Engineer: The target is a DUF1631 domain-containing protein from Alteromonadales: MTKSLLSKLKLSTRPEKTSENPTLKKREKLLTKLNQQLAMAQSHVAGETHTVFKEKWQKNAETGVQEKIQIPKKVSLWFYLRNNQYFFEVRYGNKPLELSKGNHAIEVGEKENLVSTITTVIEAVVAGELDPLLDKVTSHLSKKK

The starting minibinder is: SEERERRFRELFRDMMEAFREFLREYEEMRRRNGGDEDEAEDFFEDFLFDFNIAYYERFREIQ

A model of the two together, with the target as the first chain:
Amino acid sequence: MTKSLLSKLKLSTRPEKTSENPTLKKREKLLTKLNQQLAMAQSHVAGETHTVFKEKWQKNAETGVQEKIQIPKKVSLWFYLRNNQYFFEVRYGNKPLELSKGNHAIEVGEKENLVSTITTVIEAVVAGELDPLLDKVTSHLSKKK
Amino acid sequence: SEERERRFRELFRDMMEAFREFLREYEEMRRRNGGDEDEAEDFFEDFLFDFNIAYYERFREIQ
């Protein structure tokens, strides 16, 4: 048997795409929202408004041609002021995560602590610390029982 | 096989139940949100995202 031409090449298993990992997908969704909340918090602390935009197709009234325009998107804040203290809720979908037993909110304290608090949450998500919570809140879709 | 077919039917039934639960939650959200289309779109997109992950995950397990 003559030596195969393929034997001269480095062969490998088919590499797995990171985007196909269910756990990492859930993290990416949460991180996208957290970074949005971080930007909102940064503007809030600076006394400024952060506007999120979305694209919408609209017919130009003068030309009749469909064109993409940028319009403001309403974004619910995950932080709020109550009893002279800031709180932050990490949300998945429309519901706050239970970060520990009975606890759905983080005590932020002063407004100036918002950015560091949200940054810490982002770091925890990246490290995988919230993965059990993400699996729990989506378990009703993946379980038979 | 018969076992795979049974598991697929159960998956489909669970998916239909998930859509029914979503519809109830969506209707409640629509009643309270004062016509906020951005909230409605986000609510729908969030459901579809998680539904797609779960469906693919369970389908893969049947194979």
């Amino acid at each position: 048997m003559t030596k195969s031409l393929l034997s001269k090449l480095k062969l490998s298993t088919r590499p797995e795409k990171t985007s196909e990992n269910p756990t990492l997908k859930k993290r990416e969704k949460l991180l996208t929202k957290l970074n949005q909340q971080l930007a909102m918090a940064q503007s809030h602390v600076a006394g400024e408004t952060h506007t999120v935009f979305k694209e919408k197709w609209q017919k130009n009234a003068e030309t009749g041609v469909q064109e993409k325009i940028q319009i403001p998107k309403k974004v619910s804040l995950w932080f709020y002021l109550r009893n002279n203290q800031y709180f932050f809720e990490v949300r998945y979908g429309n519901k706050p995560l239970e970060l520990s037993k009975g606890n759905h909110a983080i005590e932020v304290g002063e407004k100036e602590n918002l950015v560091s608090t949200i940054t810490t949450v982002i770091e925890a998500v990246v490290a995988g610390e919230l993965d059990p919570l993400l699996d729990k809140v989506t378990s009703h879709l993946s379980k038979k029982k | 096989s018969e076992e795979r077919e049974r598991r697929f039917r159960e998956l489909f039934r669970d998916m239909m139940e998930a859509f029914r639960e979503f519809l109830r939650e969506y209707e409640e959200m629509r009643r309270r949100n004062g016509g906020d289309e951005d909230e409605a779109e986000d609510f729908f997109e969030d459901f579809l995202f998680d539904f797609n992950i779960a469906y693919y995950e369970r389908f893969r397990e049947i194979q």

Where do they meet?

Analyst: The binder's second helix lies along a lysine-rich surface. Its acidic side chains reach target Lys29, Lys54 and Lys73, while nonpolar ones rest against target Pro22, Lys25 and Leu141. It also touches the target loop carrying Tyr92, Gly93 and Asn94. All structures and effects on binding here are computational predictions, not measurements.

Engineer: Call the best design so far the reference, and compare each candidate with it. What does the binder replacement F49Y do?

Analyst: Predicted binding is stronger, so this becomes the reference. Tyrosine keeps the ring's packing against target Lys25 and Lys29 and adds a hydrogen bond to the Lys25 backbone, presumably through its hydroxyl.

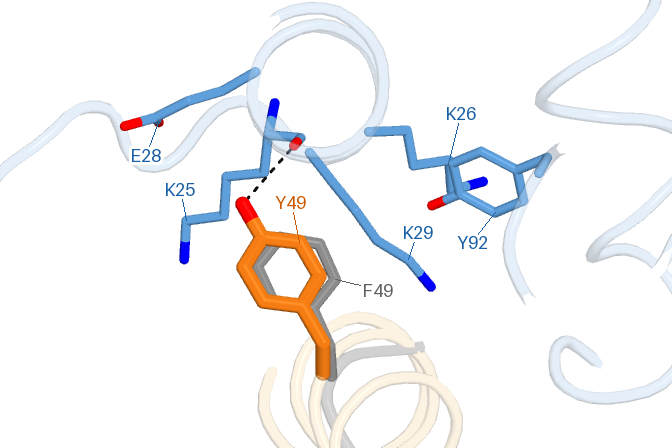
F49Y beside target Lys25 and Lys29, with the old side chain gray, the new one orange and target residues blue. Dashes in these pictures mark polar contacts in a single prediction; the text follows the consensus of the predictions, so the two can differ.

Engineer: And Y49T?

Analyst: It is expected to hurt. Threonine touches target Lys29 but loses both contacts with Lys25. It has a hydroxyl too, but probably lacks the reach.

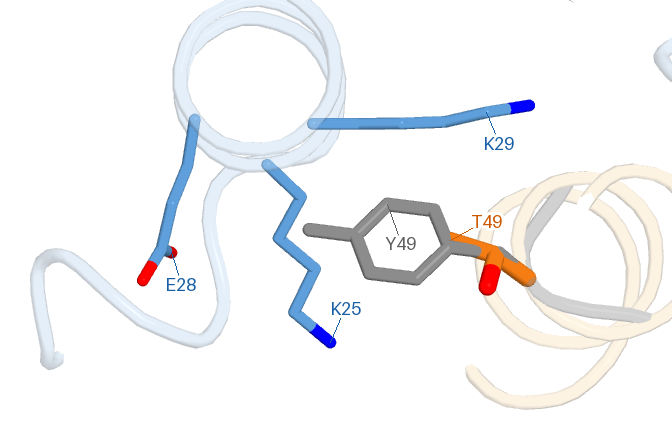
Y49T beside target Lys25, Glu28 and Lys29.

Engineer: What about D36E in the binder's loop, with A54L in its second helix?

Analyst: Predicted binding weakens. Position 36 loses its salt bridge to target Lys74. Leucine reaches target Ser142 as well as Leu141, but the binder shifts. Either replacement could be responsible.

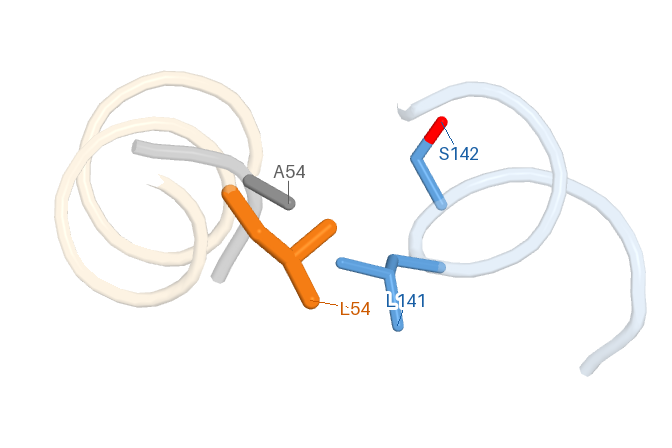
A54L near target Leu141 and Ser142.

Engineer: How do D38N and D42N fare?

Analyst: They are expected to hurt. Binder Asp38 loses its hold on target Lys73 and Lys74, and its salt bridge to Lys54 becomes a hydrogen bond. Position 42 loses its bridge to Lys73. Neutral amides seem poorer partners for these lysines.

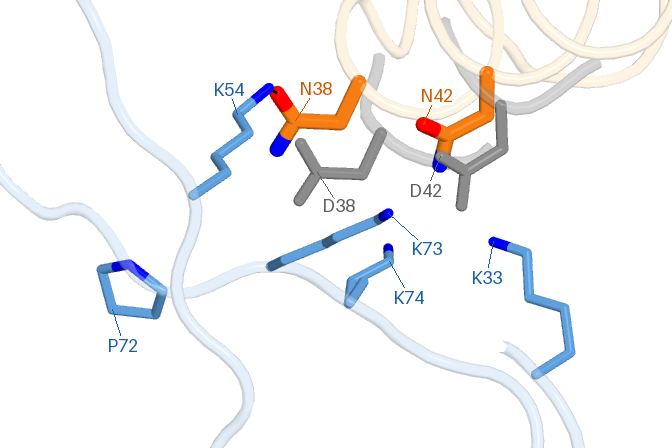
D38N and D42N near target Lys54, Lys73 and Lys74.

Engineer: E39L with D46E?

Analyst: Predicted binding is stronger, and both carry forward. Binder Asp46 already touches target Lys29 and Gly93. The longer glutamate forms salt bridges with both Lys29 and Lys33 and hydrogen-bonds to the Gly93 backbone. Position 39 goes from no steady contact to grazing target Asn94, so Glu46 looks the likelier contributor, though this pair cannot settle it.

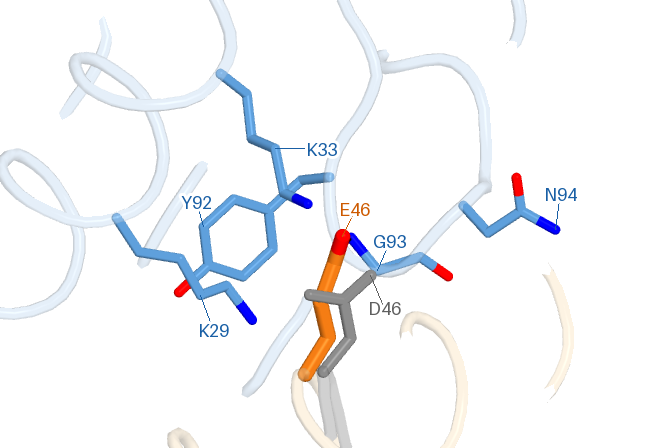
D46E among target Lys29, Lys33 and Gly93.

Engineer: What of E17K in the first helix, with F43H in the second?

Analyst: Predicted binding is about the same, and the reference stays. Histidine swaps packing against target Asn94 for a hydrogen bond, while position 17 has no steady contact either way. Elsewhere, binder Arg58 gains a hydrogen bond to the target Leu141 backbone, and binder Glu25 loses its bridge to target Lys95.

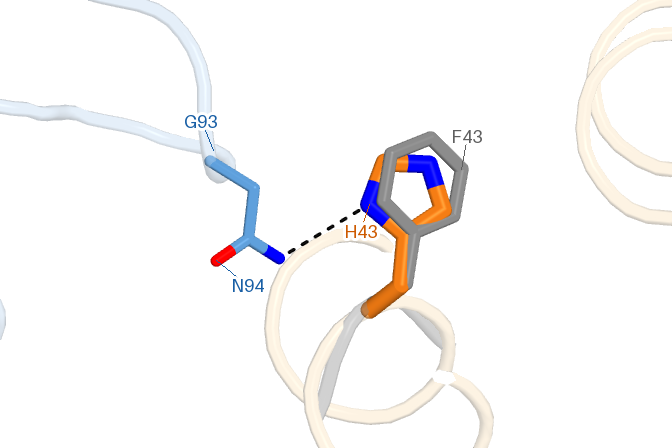
F43H beside target Gly93 and Asn94.

Engineer: And F43H with M29F in the first helix?

Analyst: This pair is expected to help and joins the reference. Binder Phe29 rests against target Asn94, where methionine has no lasting contact, and His43 hydrogen-bonds to Asn94 and the Gly93 backbone. A fuller grip on that loop may outweigh the salt bridges lost to target Lys54, Lys73 and Lys95. Neither replacement is tested alone.

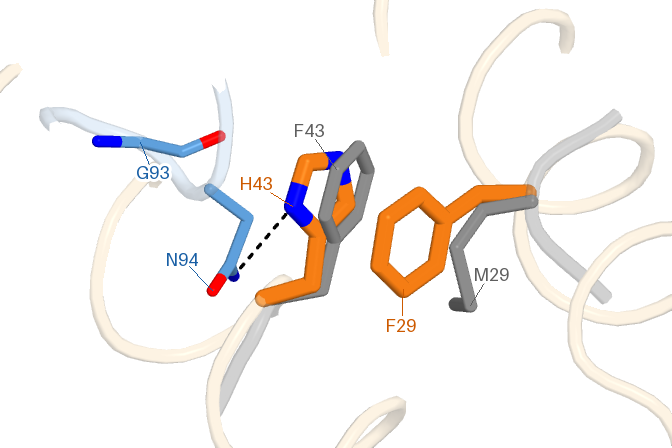
F43H and M29F beside target Gly93 and Asn94.

Engineer: What does E46Q do?

Analyst: It weakens predicted binding. Glutamine hydrogen-bonds to target Tyr92 but forfeits the salt bridges to Lys29 and Lys33, and binder Asp50 loses its own bridge to Lys29. With size nearly unchanged, charge is the likely explanation.

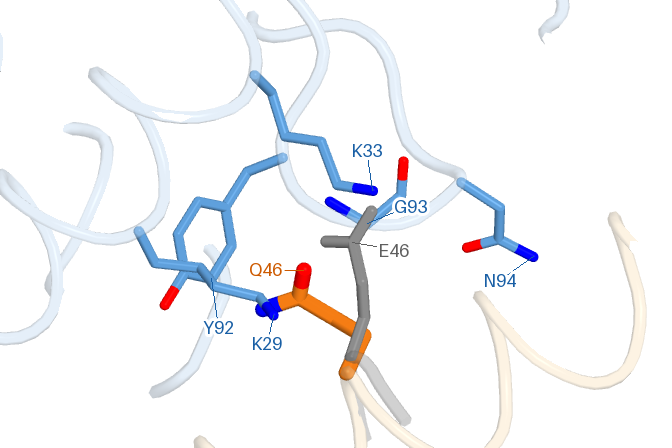
E46Q among target Lys29, Lys33 and Tyr92.

Engineer: H43Q together with E46L?

Analyst: Predicted binding is much weaker. Binder Gln43 still engages target Asn94 but drops the bond to Gly93. Leucine lies against target Lys29 and Tyr92 with no charge to offer the lysines, and the binder shifts position.

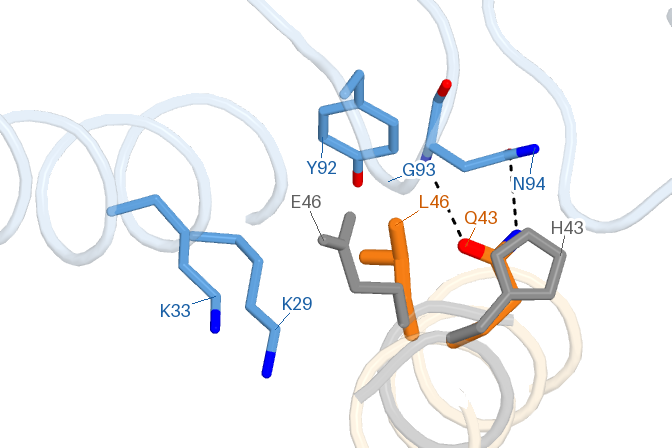
E46L and H43Q near target Lys29, Gly93 and Asn94.

Engineer: How about E46M with R58E?

Analyst: They are expected to hurt badly. Methionine keeps some packing but none of glutamate's salt bridges or hydrogen bonds. Near the binder's end, Glu58 loses arginine's contacts with target Leu141 and Lys143. Both losses may contribute.

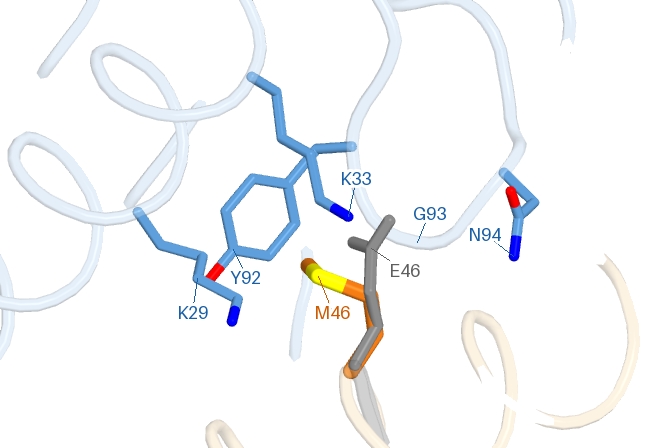
E46M among target Lys29, Tyr92 and Gly93.

Engineer: And D38W with F47V?

Analyst: Predicted binding is far weaker, and the candidate cannot be placed reliably, so its contacts are unknown. Tryptophan removes the charge that pairs with target Lys54. Binder Phe47 only brushes target Leu141, though shrinking it might disturb the binder's own packing.

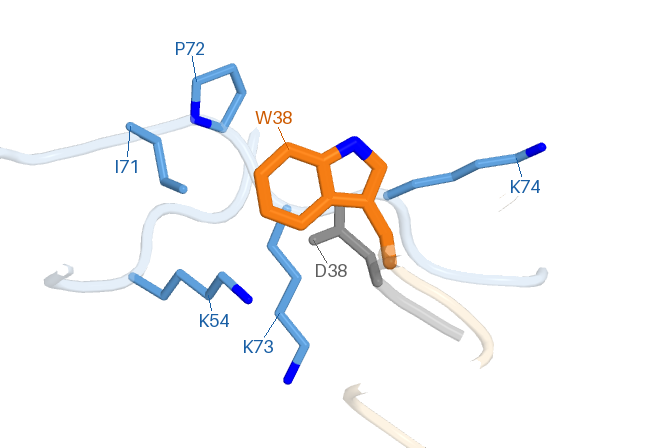
D38W near target Lys54, Lys73 and Lys74.

Engineer: What happens with E46D?

Analyst: Predicted binding is weaker. Aspartate keeps the bridge to target Lys29 and the bond to Gly93 but no longer reaches Lys33. Binder Phe29 and Asp42 also lose contacts with target Asn94. Length apparently matters alongside charge.

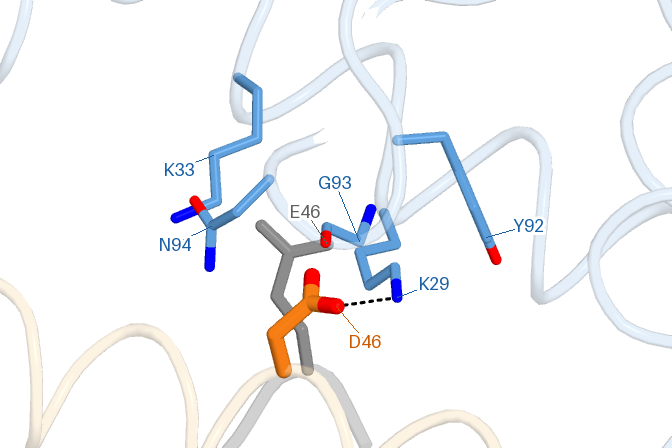
E46D among target Lys29, Lys33 and Gly93.

Engineer: And Y49F?

Analyst: That is expected to hurt. The ring still lies against target Lys25 and Lys29, but the hydrogen bond to the Lys25 backbone disappears, which supports a role for tyrosine's hydroxyl.

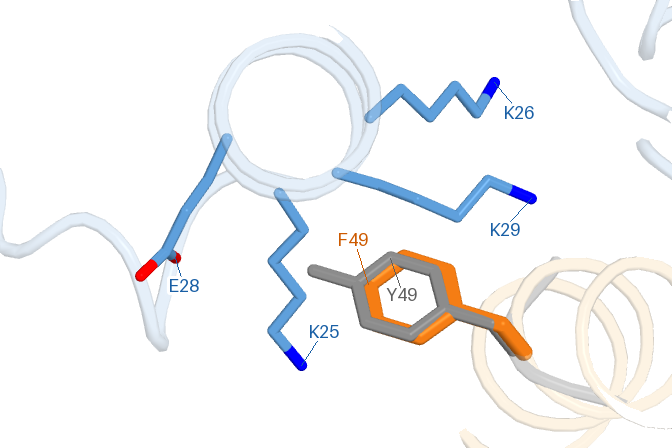
Y49F beside target Lys25 and Lys29.

Engineer: How does E46I with I53R fare?

Analyst: Predicted binding falls sharply, with no dependable placement to read contacts from. Isoleucine cannot replace glutamate's salt bridges, and arginine would bring positive charge to where binder Ile53 meets target Pro22 and Lys25, possibly causing repulsion.

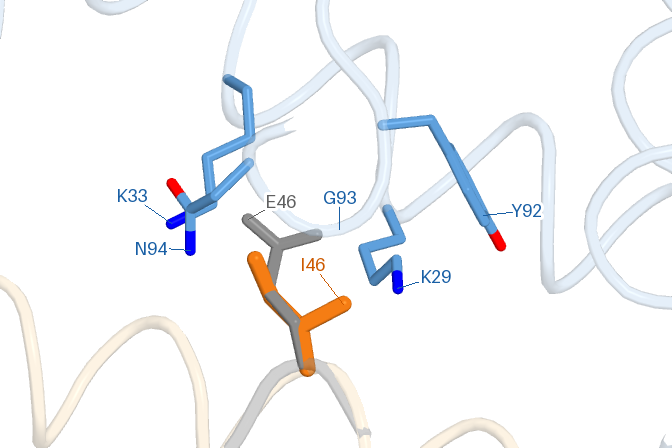
E46I, laid onto the reference's pose, near target Lys29 and Lys33.

Engineer: What about E46I with Y49L?

Analyst: This candidate is expected to bind far more weakly. Isoleucine touches target Lys29, Tyr92 and Gly93, and leucine touches target Lys25 and Lys26, but the polar bonds from both positions vanish. Packing alone seems a poor substitute.

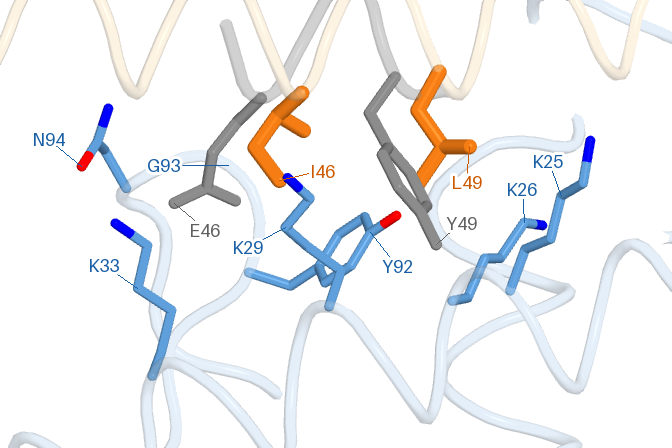
E46I and Y49L among target Lys25, Lys26, Lys29 and Tyr92.

Engineer: D42E with Y49I?

Analyst: Predicted binding is weaker. In the reference, binder Asp42 bridges to target Lys33 and hydrogen-bonds to Asn94, and glutamate keeps only the bridge. Isoleucine retains target Lys29 but loses tyrosine's hold on Lys25.

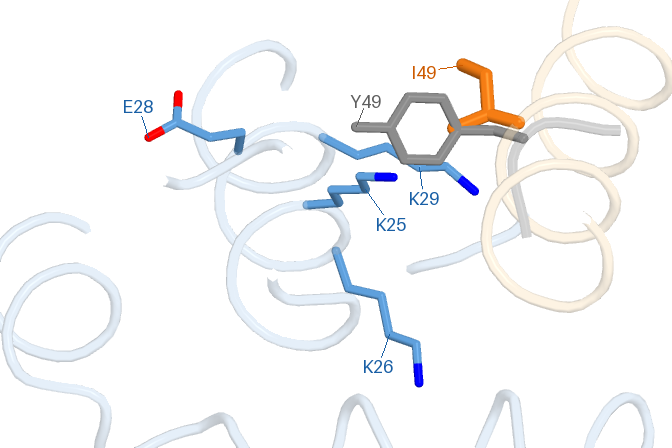
Y49I beside target Lys25 and Lys29.

Engineer: And D42E alone?

Analyst: It too is expected to hurt. The bond to target Asn94 goes again, and binder Glu46 stops packing against target Lys33. The charge is the same, so the shorter acid probably fits better here.

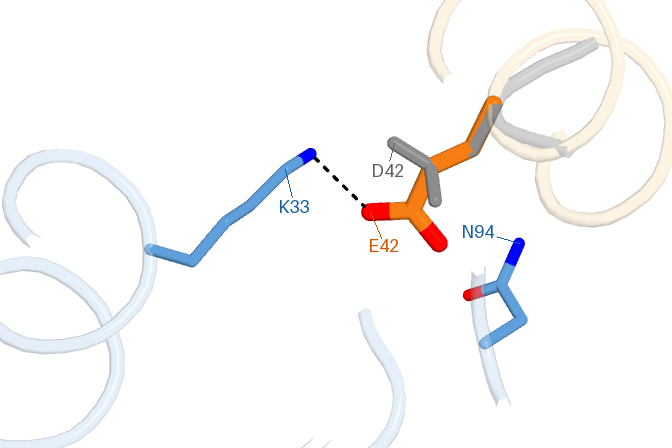
D42E near target Lys33 and Asn94.

Engineer: What do I53L and F59Y do?

Analyst: They strengthen predicted binding, and both are kept. Leucine retains target Lys25 but leaves Pro22, which binder Glu57 now touches. Position 59 has no steady contact before or after, and binder Arg58 loses target Leu141 and Lys143. The contacts do not explain the gain.

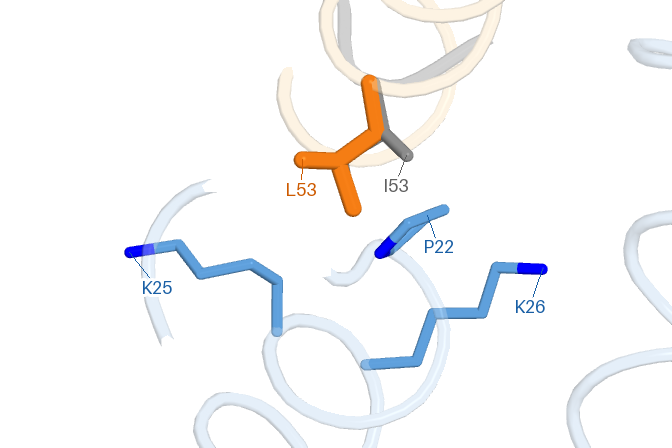
I53L near target Pro22, Lys25 and Lys26.

Engineer: Which design is best overall?

Analyst: That candidate, carrying M29F, E39L, F43H, D46E, F49Y, I53L and F59Y. Its predicted binding is far stronger than the starting design's, and its interface is confidently modelled. Its sequence is: SEERERRFRELFRDMMEAFREFLREYEEFRRRNGGDEDLAEDHFEEFLYDFNLAYYERYREIQ

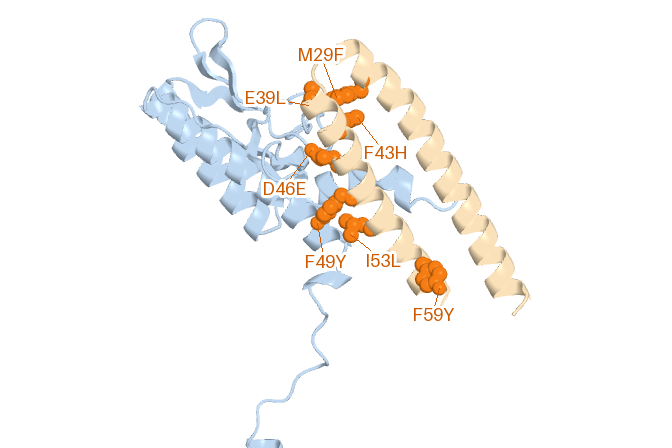
The final complex, with the target pale blue, the binder pale orange and side chains that differ from the start as orange spheres.

Engineer: So what does this target want from a binder?

Analyst: The predictions favor a helix with acids sized to reach the target's lysines: binder Glu46 spanning Lys29 and Lys33, the shorter Asp42 between Lys33 and Asn94, and Asp38 at Lys54. Binder Asp50 also bridges to Lys29, though no replacement tests it. At position 49 they favor tyrosine, which both packs and bonds to the target backbone. Binder Phe29 and His43 at the Asn94 loop, and Leu53 at Lys25, have support only as parts of paired replacements.

They disfavor neutralizing or shortening Glu46, lengthening Asp42, and removing Tyr49's ring or hydroxyl. Candidates that give up Asp38 also have weaker predicted binding, and every candidate with a nonpolar residue at 46 is predicted to be far weaker, although each of these carries a second replacement.